# Side-chain changes in an antibody Fv designed against GlpE

Target, thiosulfate sulfurtransferase GlpE from Proteus mirabilis: MDSFQFLSVEQAYQFWVSQSAILVDVRDPQSYRLGHATGAFHLTNDTLNQFLQDADFDVPVMVMCYHGHSSQGAAQYLVNMGFETVYSINGGFEAWLREFPQAITSLQ

Starting antibody Fv: VH: QVQLVQSGAEVKKPGASVKVSCKASGYNFLESNMHWVRQAPGQGLEWMGRIIVFAGKTKYAPRLQDRVTMTRDTSTSTVYMELSSLRSEDTAVYYCARLRLNSNSKDYWGQGTTVTVSS VL: DVVMTQSPLSLPVTLGQPASISCKSSQSLLRPDGYTYLNWFQQRPGQSPRRLIYEASNRASGVPDRFSGSGSGTDFTLKISRVEAEDVGVYYCMQSLQYPLTFGQGTRLEIK

The site spans GlpE's N-terminus, a helix carrying Gln11 and Phe15, the stretch from Leu52 to Asp58, and the helix, loop and strand from Asn80 to Tyr87. Numbering is sequential along each chain and follows no antibody scheme. All structures and binding outcomes here come from a model, and none is measured. Each variant is made from the running best, initially the starting Fv, and compared with it.

## 1. Heavy-chain Glu31, Asn33 and Ala55 with light-chain Arg31

Heavy-chain Glu31→Ile, Asn33→Phe and Ala55→Ile, with light-chain Arg31→Asn, are predicted to diminish binding greatly. The original residues meet target Asn80, the Gly82 backbone, Phe57 and Thr85, respectively. The variant cannot be placed reliably on the target, and no one mutation can be singled out.

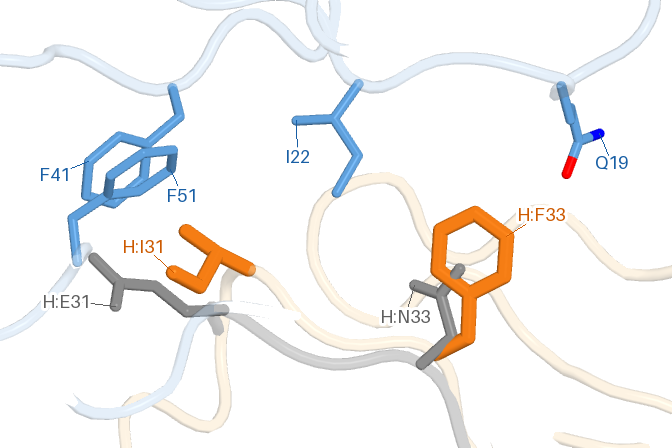
Heavy-chain Glu31→Ile and Asn33→Phe, with the old binder laid onto the new pose, show old side chains in gray, new ones in orange and target Gln19, Ile22, Phe41 and Phe51 in blue. These views use one predicted model apiece and draw its polar contacts as dashes; the discussion ignores those that don't recur across predictions.

## 2. Heavy-chain Asn104

Heavy-chain Asn104→Tyr leaves computed binding about the same. Asparagine has no steady partner, whereas tyrosine rests against target Met1. Contacts with target Glu84 are both gained and lost elsewhere, and the mutation is not kept.

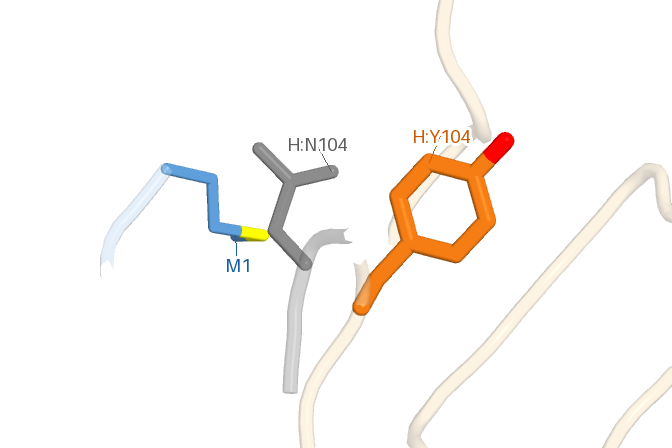
Heavy-chain Asn104→Tyr is shown with target Met1.

## 3. Heavy-chain Phe54

Heavy-chain Phe54→Lys is predicted to boost binding. In this CDR-H2 position, phenylalanine lies against target Leu52 and Met81. Lysine keeps only Met81, while heavy-chain Lys57 gains a hydrogen bond to the Leu52 backbone. A flexible, positive side chain may suit this acidic region better than a ring. The variant becomes the running best.

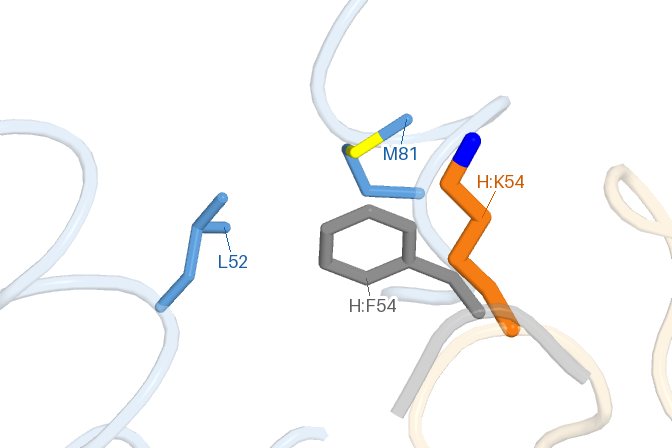
Heavy-chain Phe54→Lys is shown with target Leu52 and Met81.

## 4. Heavy-chain Leu101 and Asn102 with light-chain Tyr35 and Tyr99

With heavy-chain Leu101→Ser and Asn102→Ser plus light-chain Tyr35→Lys and Tyr99→Phe, the modelled interface improves. Heavy-chain Ser101 hydrogen-bonds through backbone and side chain to target Glu84, which leucine only grazes, while position 102 remains marginal. Light-chain Lys35 replaces packing against target Gln5 with a hydrogen bond, and Phe99 keeps target Asp58 but releases Glu84.

The new polar contacts may outweigh the losses, which include the salt bridge from heavy-chain Arg50 to Glu84, but the individual contributions cannot be separated. All four mutations carry forward.

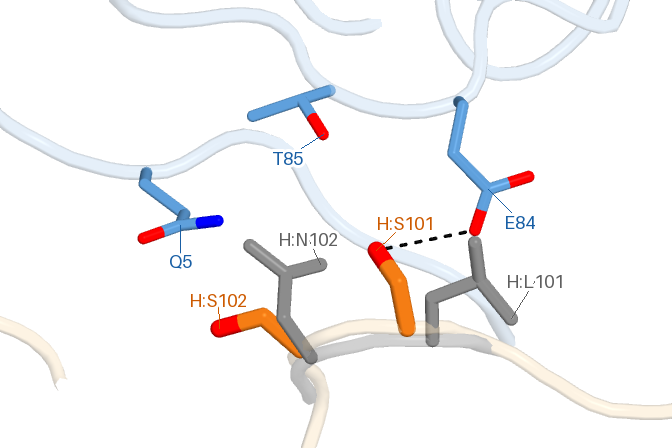
Heavy-chain Asn102→Ser and Leu101→Ser appear with target Gln5, Glu84 and Thr85.

## 5. Heavy-chain Arg98 with light-chain Pro32, Asp33 and Phe99

Heavy-chain Arg98→Lys joins light-chain Pro32→Tyr, Asp33→Tyr and Phe99→His, and computed binding goes down sharply. Beforehand, Arg98 pairs with target Asp2, Phe99 touches target Asp58, and Pro32 and Asp33 sit against target Phe15. No dependable binding geometry remains. The tyrosines may crowd the Phe15 helix, although this variant does not isolate them.

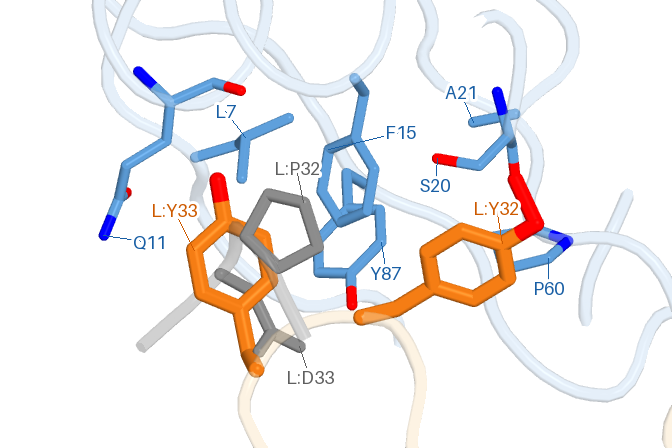
Light-chain Asp33→Tyr and Pro32→Tyr appear with target residues including Gln11, Phe15 and Tyr87.

## 6. Heavy-chain Glu31

Heavy-chain Glu31→Asn makes little difference to predicted binding and is not kept. Both side chains lie against target Asn80, which suggests that this contact does not need a negative charge.

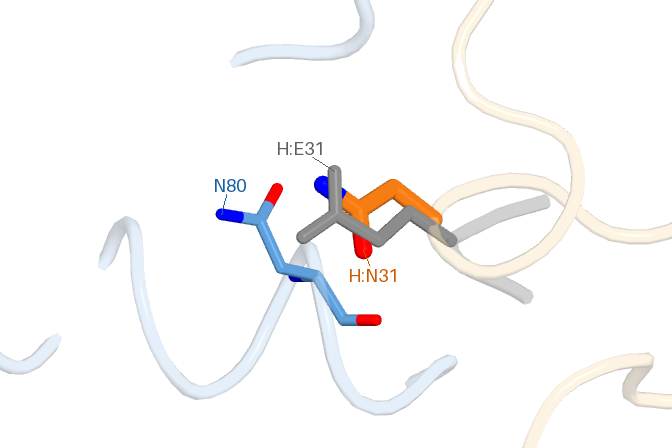
Heavy-chain Glu31→Asn is shown with target Asn80.

## 7. Heavy-chain Arg100

After heavy-chain Arg100→His, computed binding holds steady. Arginine forms a salt bridge with target Asp2 and a hydrogen bond to the target Glu84 backbone, whereas histidine only brushes Asp2. A restored salt bridge from heavy-chain Arg50 to Glu84 may compensate. The running best keeps arginine.

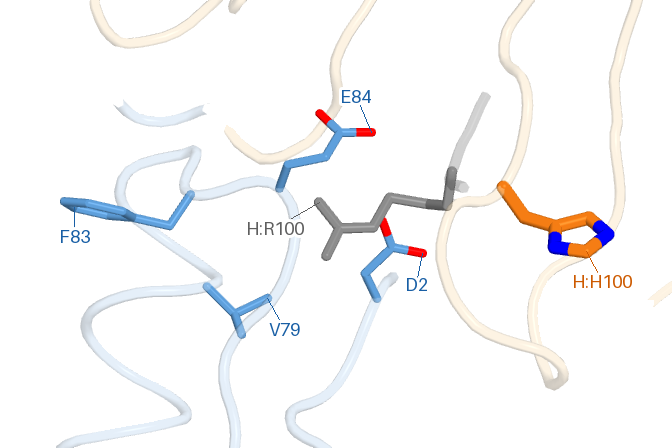
Heavy-chain Arg100→His appears with target Asp2, Val79, Phe83 and Glu84.

## 8. Heavy-chain Ser101

Heavy-chain Ser101→Trp leaves the modelled interface about as good as before. Tryptophan loses serine's side-chain hydrogen bond to target Glu84 but retains the backbone bond and the packing, so the hydroxyl appears dispensable. Serine stays in the running best.

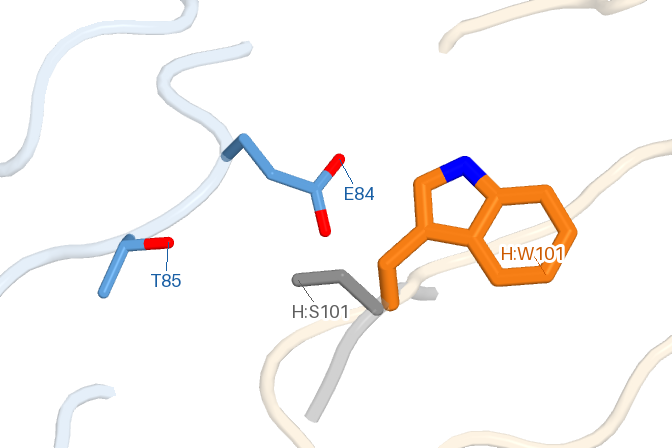
Heavy-chain Ser101→Trp is shown with target Glu84 and Thr85.

## 9. Heavy-chain Glu31, Ser101 and Ser102 with light-chain Arg31

When heavy-chain Glu31→Phe, Ser101→Trp and Ser102→Asn accompany light-chain Arg31→Leu, the modelled interface deteriorates. The new heavy-chain residues still reach target Asn80, Glu84 and Gln5, respectively. Light-chain Leu31 keeps contact with target Phe15 but cannot supply arginine's hydrogen bond to target Thr85. That loss may contribute, though the other mutations obscure its effect.

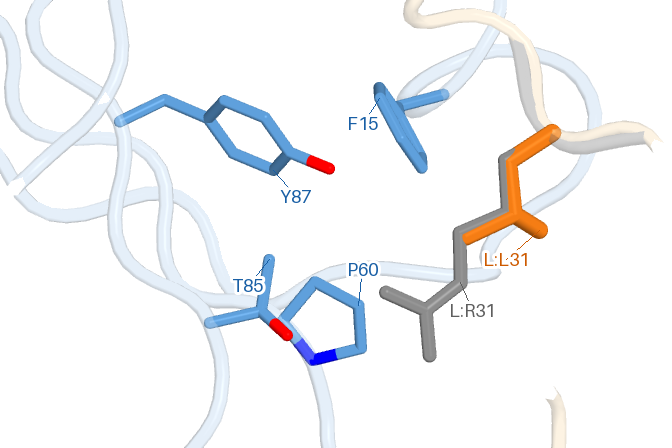
Light-chain Arg31→Leu appears with target Phe15, Pro60, Thr85 and Tyr87.

## 10. Heavy-chain Arg100

Heavy-chain Arg100→Leu is predicted to diminish binding slightly. Leucine only skims target Asp2 and Glu84, giving up arginine's salt bridge and hydrogen bond, and heavy-chain Arg98 also loses its bridge to Asp2. Since histidine is tolerated, this acidic spot may mildly prefer a polar partner without requiring a salt bridge.

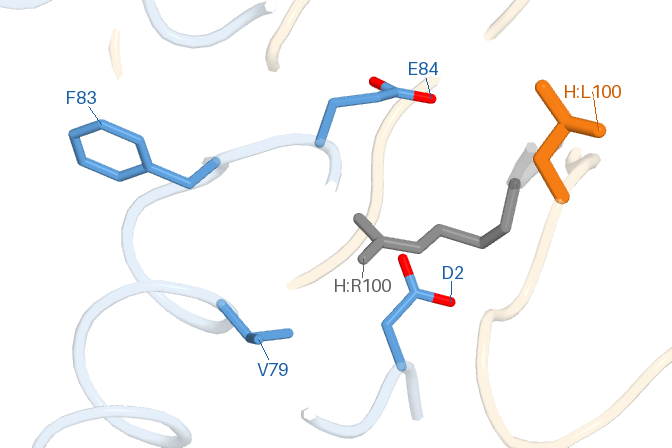
Heavy-chain Arg100→Leu is shown with target Asp2, Val79, Phe83 and Glu84.

## 11. Light-chain Pro32

With light-chain Pro32→Ser alone, computed binding goes down steeply. Proline nestles against target Gln14 and Phe15, while the serine variant has no trustworthy placement. The ring probably provides both a nonpolar surface for the helix and a restraint on the shape of CDR-L1.

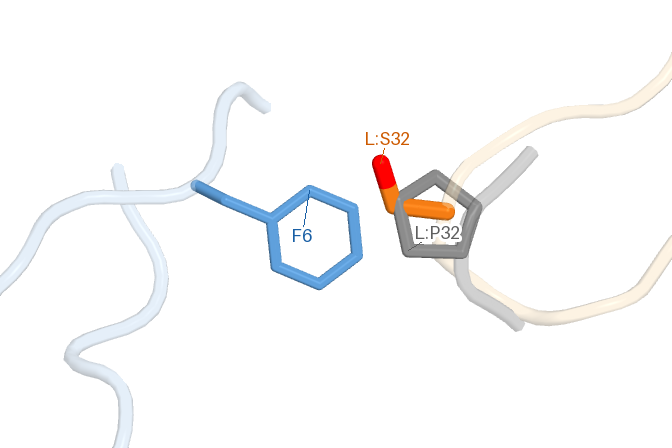
Light-chain Pro32→Ser appears with target Phe6, with the old binder laid onto the new pose.

## 12. Heavy-chain Arg98

Heavy-chain Arg98→Lys leaves predicted binding essentially unchanged and is not kept. Lysine loses the salt bridge to target Asp2, as does heavy-chain Arg100. New bonds from heavy-chain Asn33 and Arg50 to target Glu84, and from heavy-chain Ser101 to Asp2, may offset this. On its own, the mutation does not account for variant 5.

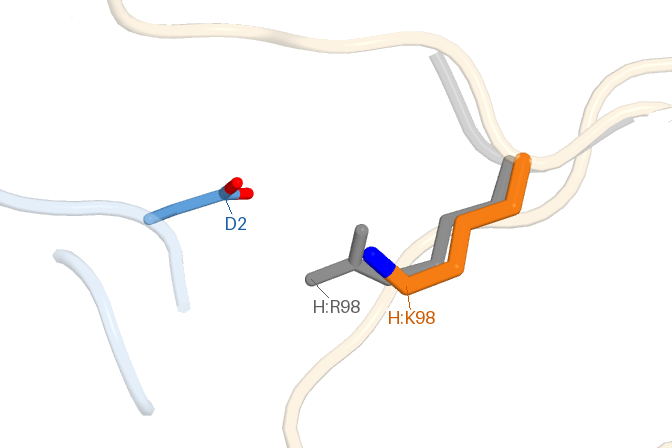
Heavy-chain Arg98→Lys is shown with target Asp2.

## 13. Heavy-chain Ser32

With heavy-chain Ser32→Arg, computed binding stays about level. Serine hardly reaches target Asp2, whereas arginine forms a salt bridge with it and a hydrogen bond to target Asn80. Heavy-chain Arg98 and Arg100 lose their own bridges, so Asp2 seems merely to change partners. The running best is unchanged.

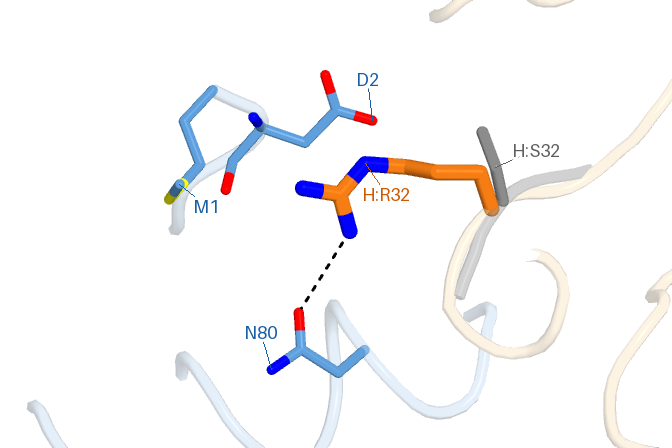
Heavy-chain Ser32→Arg appears with target Met1, Asp2 and Asn80.

## 14. Heavy-chain Glu31

Heavy-chain Glu31→Phe is predicted to diminish binding. Phenylalanine still touches target Asn80, so the contacts do not explain the decline. The tolerance of asparagine suggests a preference for a polar or less bulky residue, and this mutation may contribute to the result of variant 9.

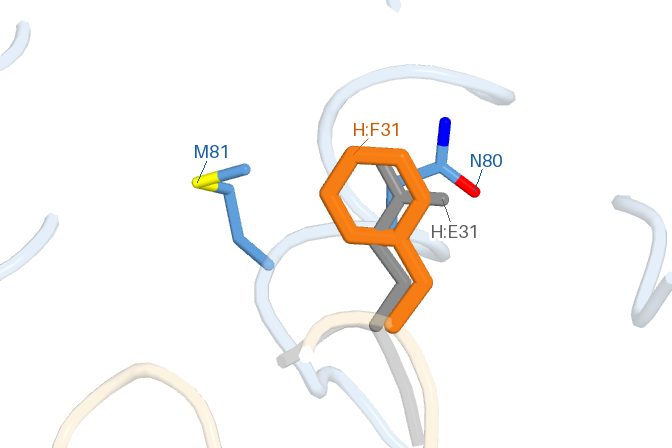
Heavy-chain Glu31→Phe is shown with target Asn80 and Met81.

## 15. Heavy-chain Ser102

Heavy-chain Ser102→His has no clear effect on computed binding. Serine has only a glancing contact with target Gln5, while histidine lies against target Gln5 and Thr85 and hydrogen-bonds to Gln5 and the Glu84 backbone. Bonds lost by heavy-chain Arg98 and Arg100 may cancel these gains, and serine is retained.

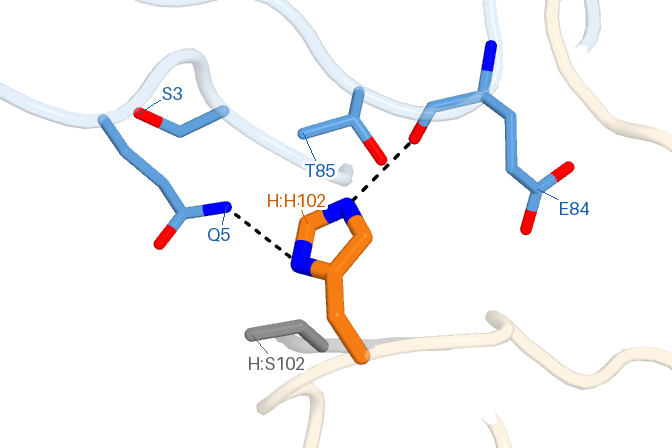
Heavy-chain Ser102→His appears with target Ser3, Gln5, Glu84 and Thr85.

## 16. Light-chain Asp33

After light-chain Asp33→Ser, the modelled interface deteriorates severely. Aspartate fits against target Phe15 and Tyr87, hydrogen-bonds to Tyr87, and bonds through its backbone to target Gln11. With serine, the Fv finds no convincing position, possibly because the shorter, neutral side chain cannot sustain this network.

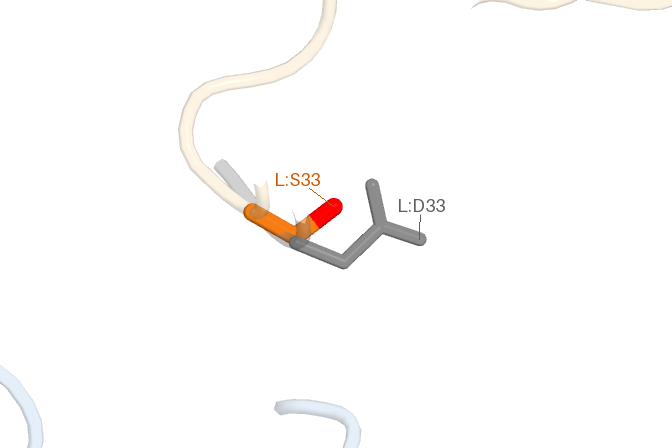
Light-chain Asp33→Ser is shown with the old binder laid onto the new pose and no target residue close enough to draw.

## 17. Heavy-chain Ile52

With heavy-chain Ile52→Ala, computed binding goes up. Alanine preserves the contact with target Phe57, which heavy-chain Ala55 now also reaches. Heavy-chain Asn33 settles against target Gly82 and light-chain Phe99 against target Glu84, although heavy-chain Arg100 and Ser101 lose their hydrogen bonds to Glu84. The smaller side chain may let the neighbouring loops seat more closely. This variant becomes the running best.

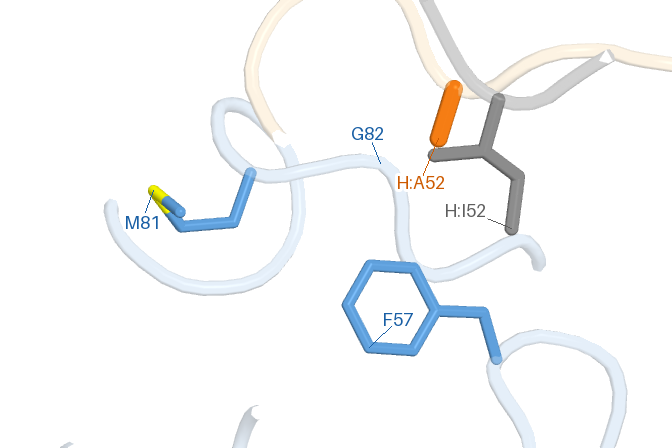
Heavy-chain Ile52→Ala appears with target Phe57, Met81 and Gly82.

## 18. Light-chain Arg31

Light-chain Arg31→Asn is predicted to diminish binding greatly. Asparagine still touches target Phe15 but hydrogen-bonds to target Tyr87 instead of Thr85, and heavy-chain Lys59 loses its salt bridge to target Asp58. Arginine's reach or charge therefore seems important, consistent with variants 1 and 9, which also replace it.

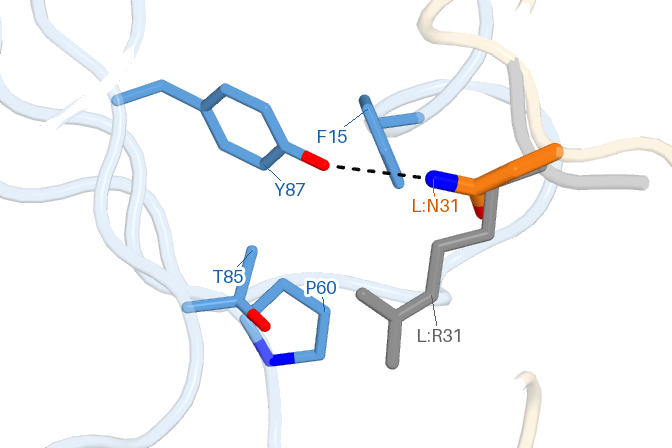
Light-chain Arg31→Asn is shown with target Phe15, Pro60, Thr85 and Tyr87.

## The resulting design

Variant 17 is the overall best, with a confidently modelled interface and far better predicted binding than the start. It carries heavy-chain Ile52→Ala, Phe54→Lys, Leu101→Ser and Asn102→Ser, and light-chain Tyr35→Lys and Tyr99→Phe.

Final Fv: VH: QVQLVQSGAEVKKPGASVKVSCKASGYNFLESNMHWVRQAPGQGLEWMGRIAVKAGKTKYAPRLQDRVTMTRDTSTSTVYMELSSLRSEDTAVYYCARLRSSSNSKDYWGQGTTVTVSS VL: DVVMTQSPLSLPVTLGQPASISCKSSQSLLRPDGKTYLNWFQQRPGQSPRRLIYEASNRASGVPDRFSGSGSGTDFTLKISRVEAEDVGVYYCMQSLQFPLTFGQGTRLEIK

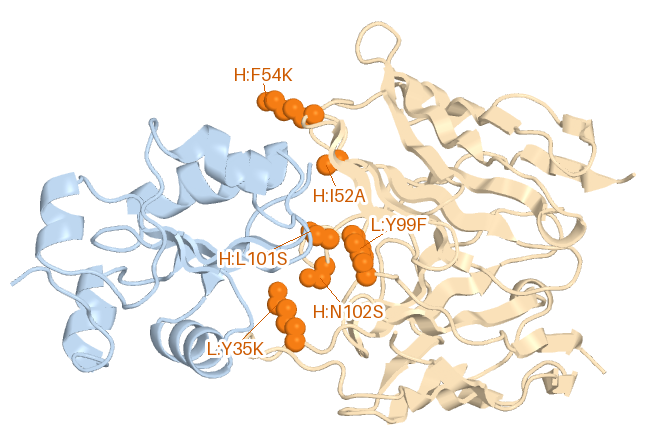
The whole final complex shows the target in pale blue, the binder in pale orange and the side chains that differ from the start as orange spheres.

## What GlpE wants from a binder

The predictions most strongly favor preserving light-chain Arg31, Pro32 and Asp33 around target Phe15. These supply a long donor that reaches target Thr85, a rigid ring against the helix, and a carboxylate for target Tyr87. Substituting a small, neutral polar residue at any of them is very costly in the model.

Near target Phe57 and Met81, the predictions favor a small residue at heavy-chain 52 and lysine over phenylalanine at heavy-chain 54. In the final model, heavy-chain Lys57 bonds to the target backbone, and heavy-chain Lys59 and Arg50 pair with target Asp56, Asp58 and Glu84, though no variant tests these three binder residues. Serines at heavy-chain 101 and 102 with light-chain Lys35 and Phe99 are favored as a group.

CDR-H3 is comparatively forgiving, and extra contacts toward the target's N-terminus tend to displace others without predicted gain. The predictions favor polar side chains at heavy-chain 31 and, more mildly, heavy-chain 100, and argue against phenylalanine at the former and leucine at the latter.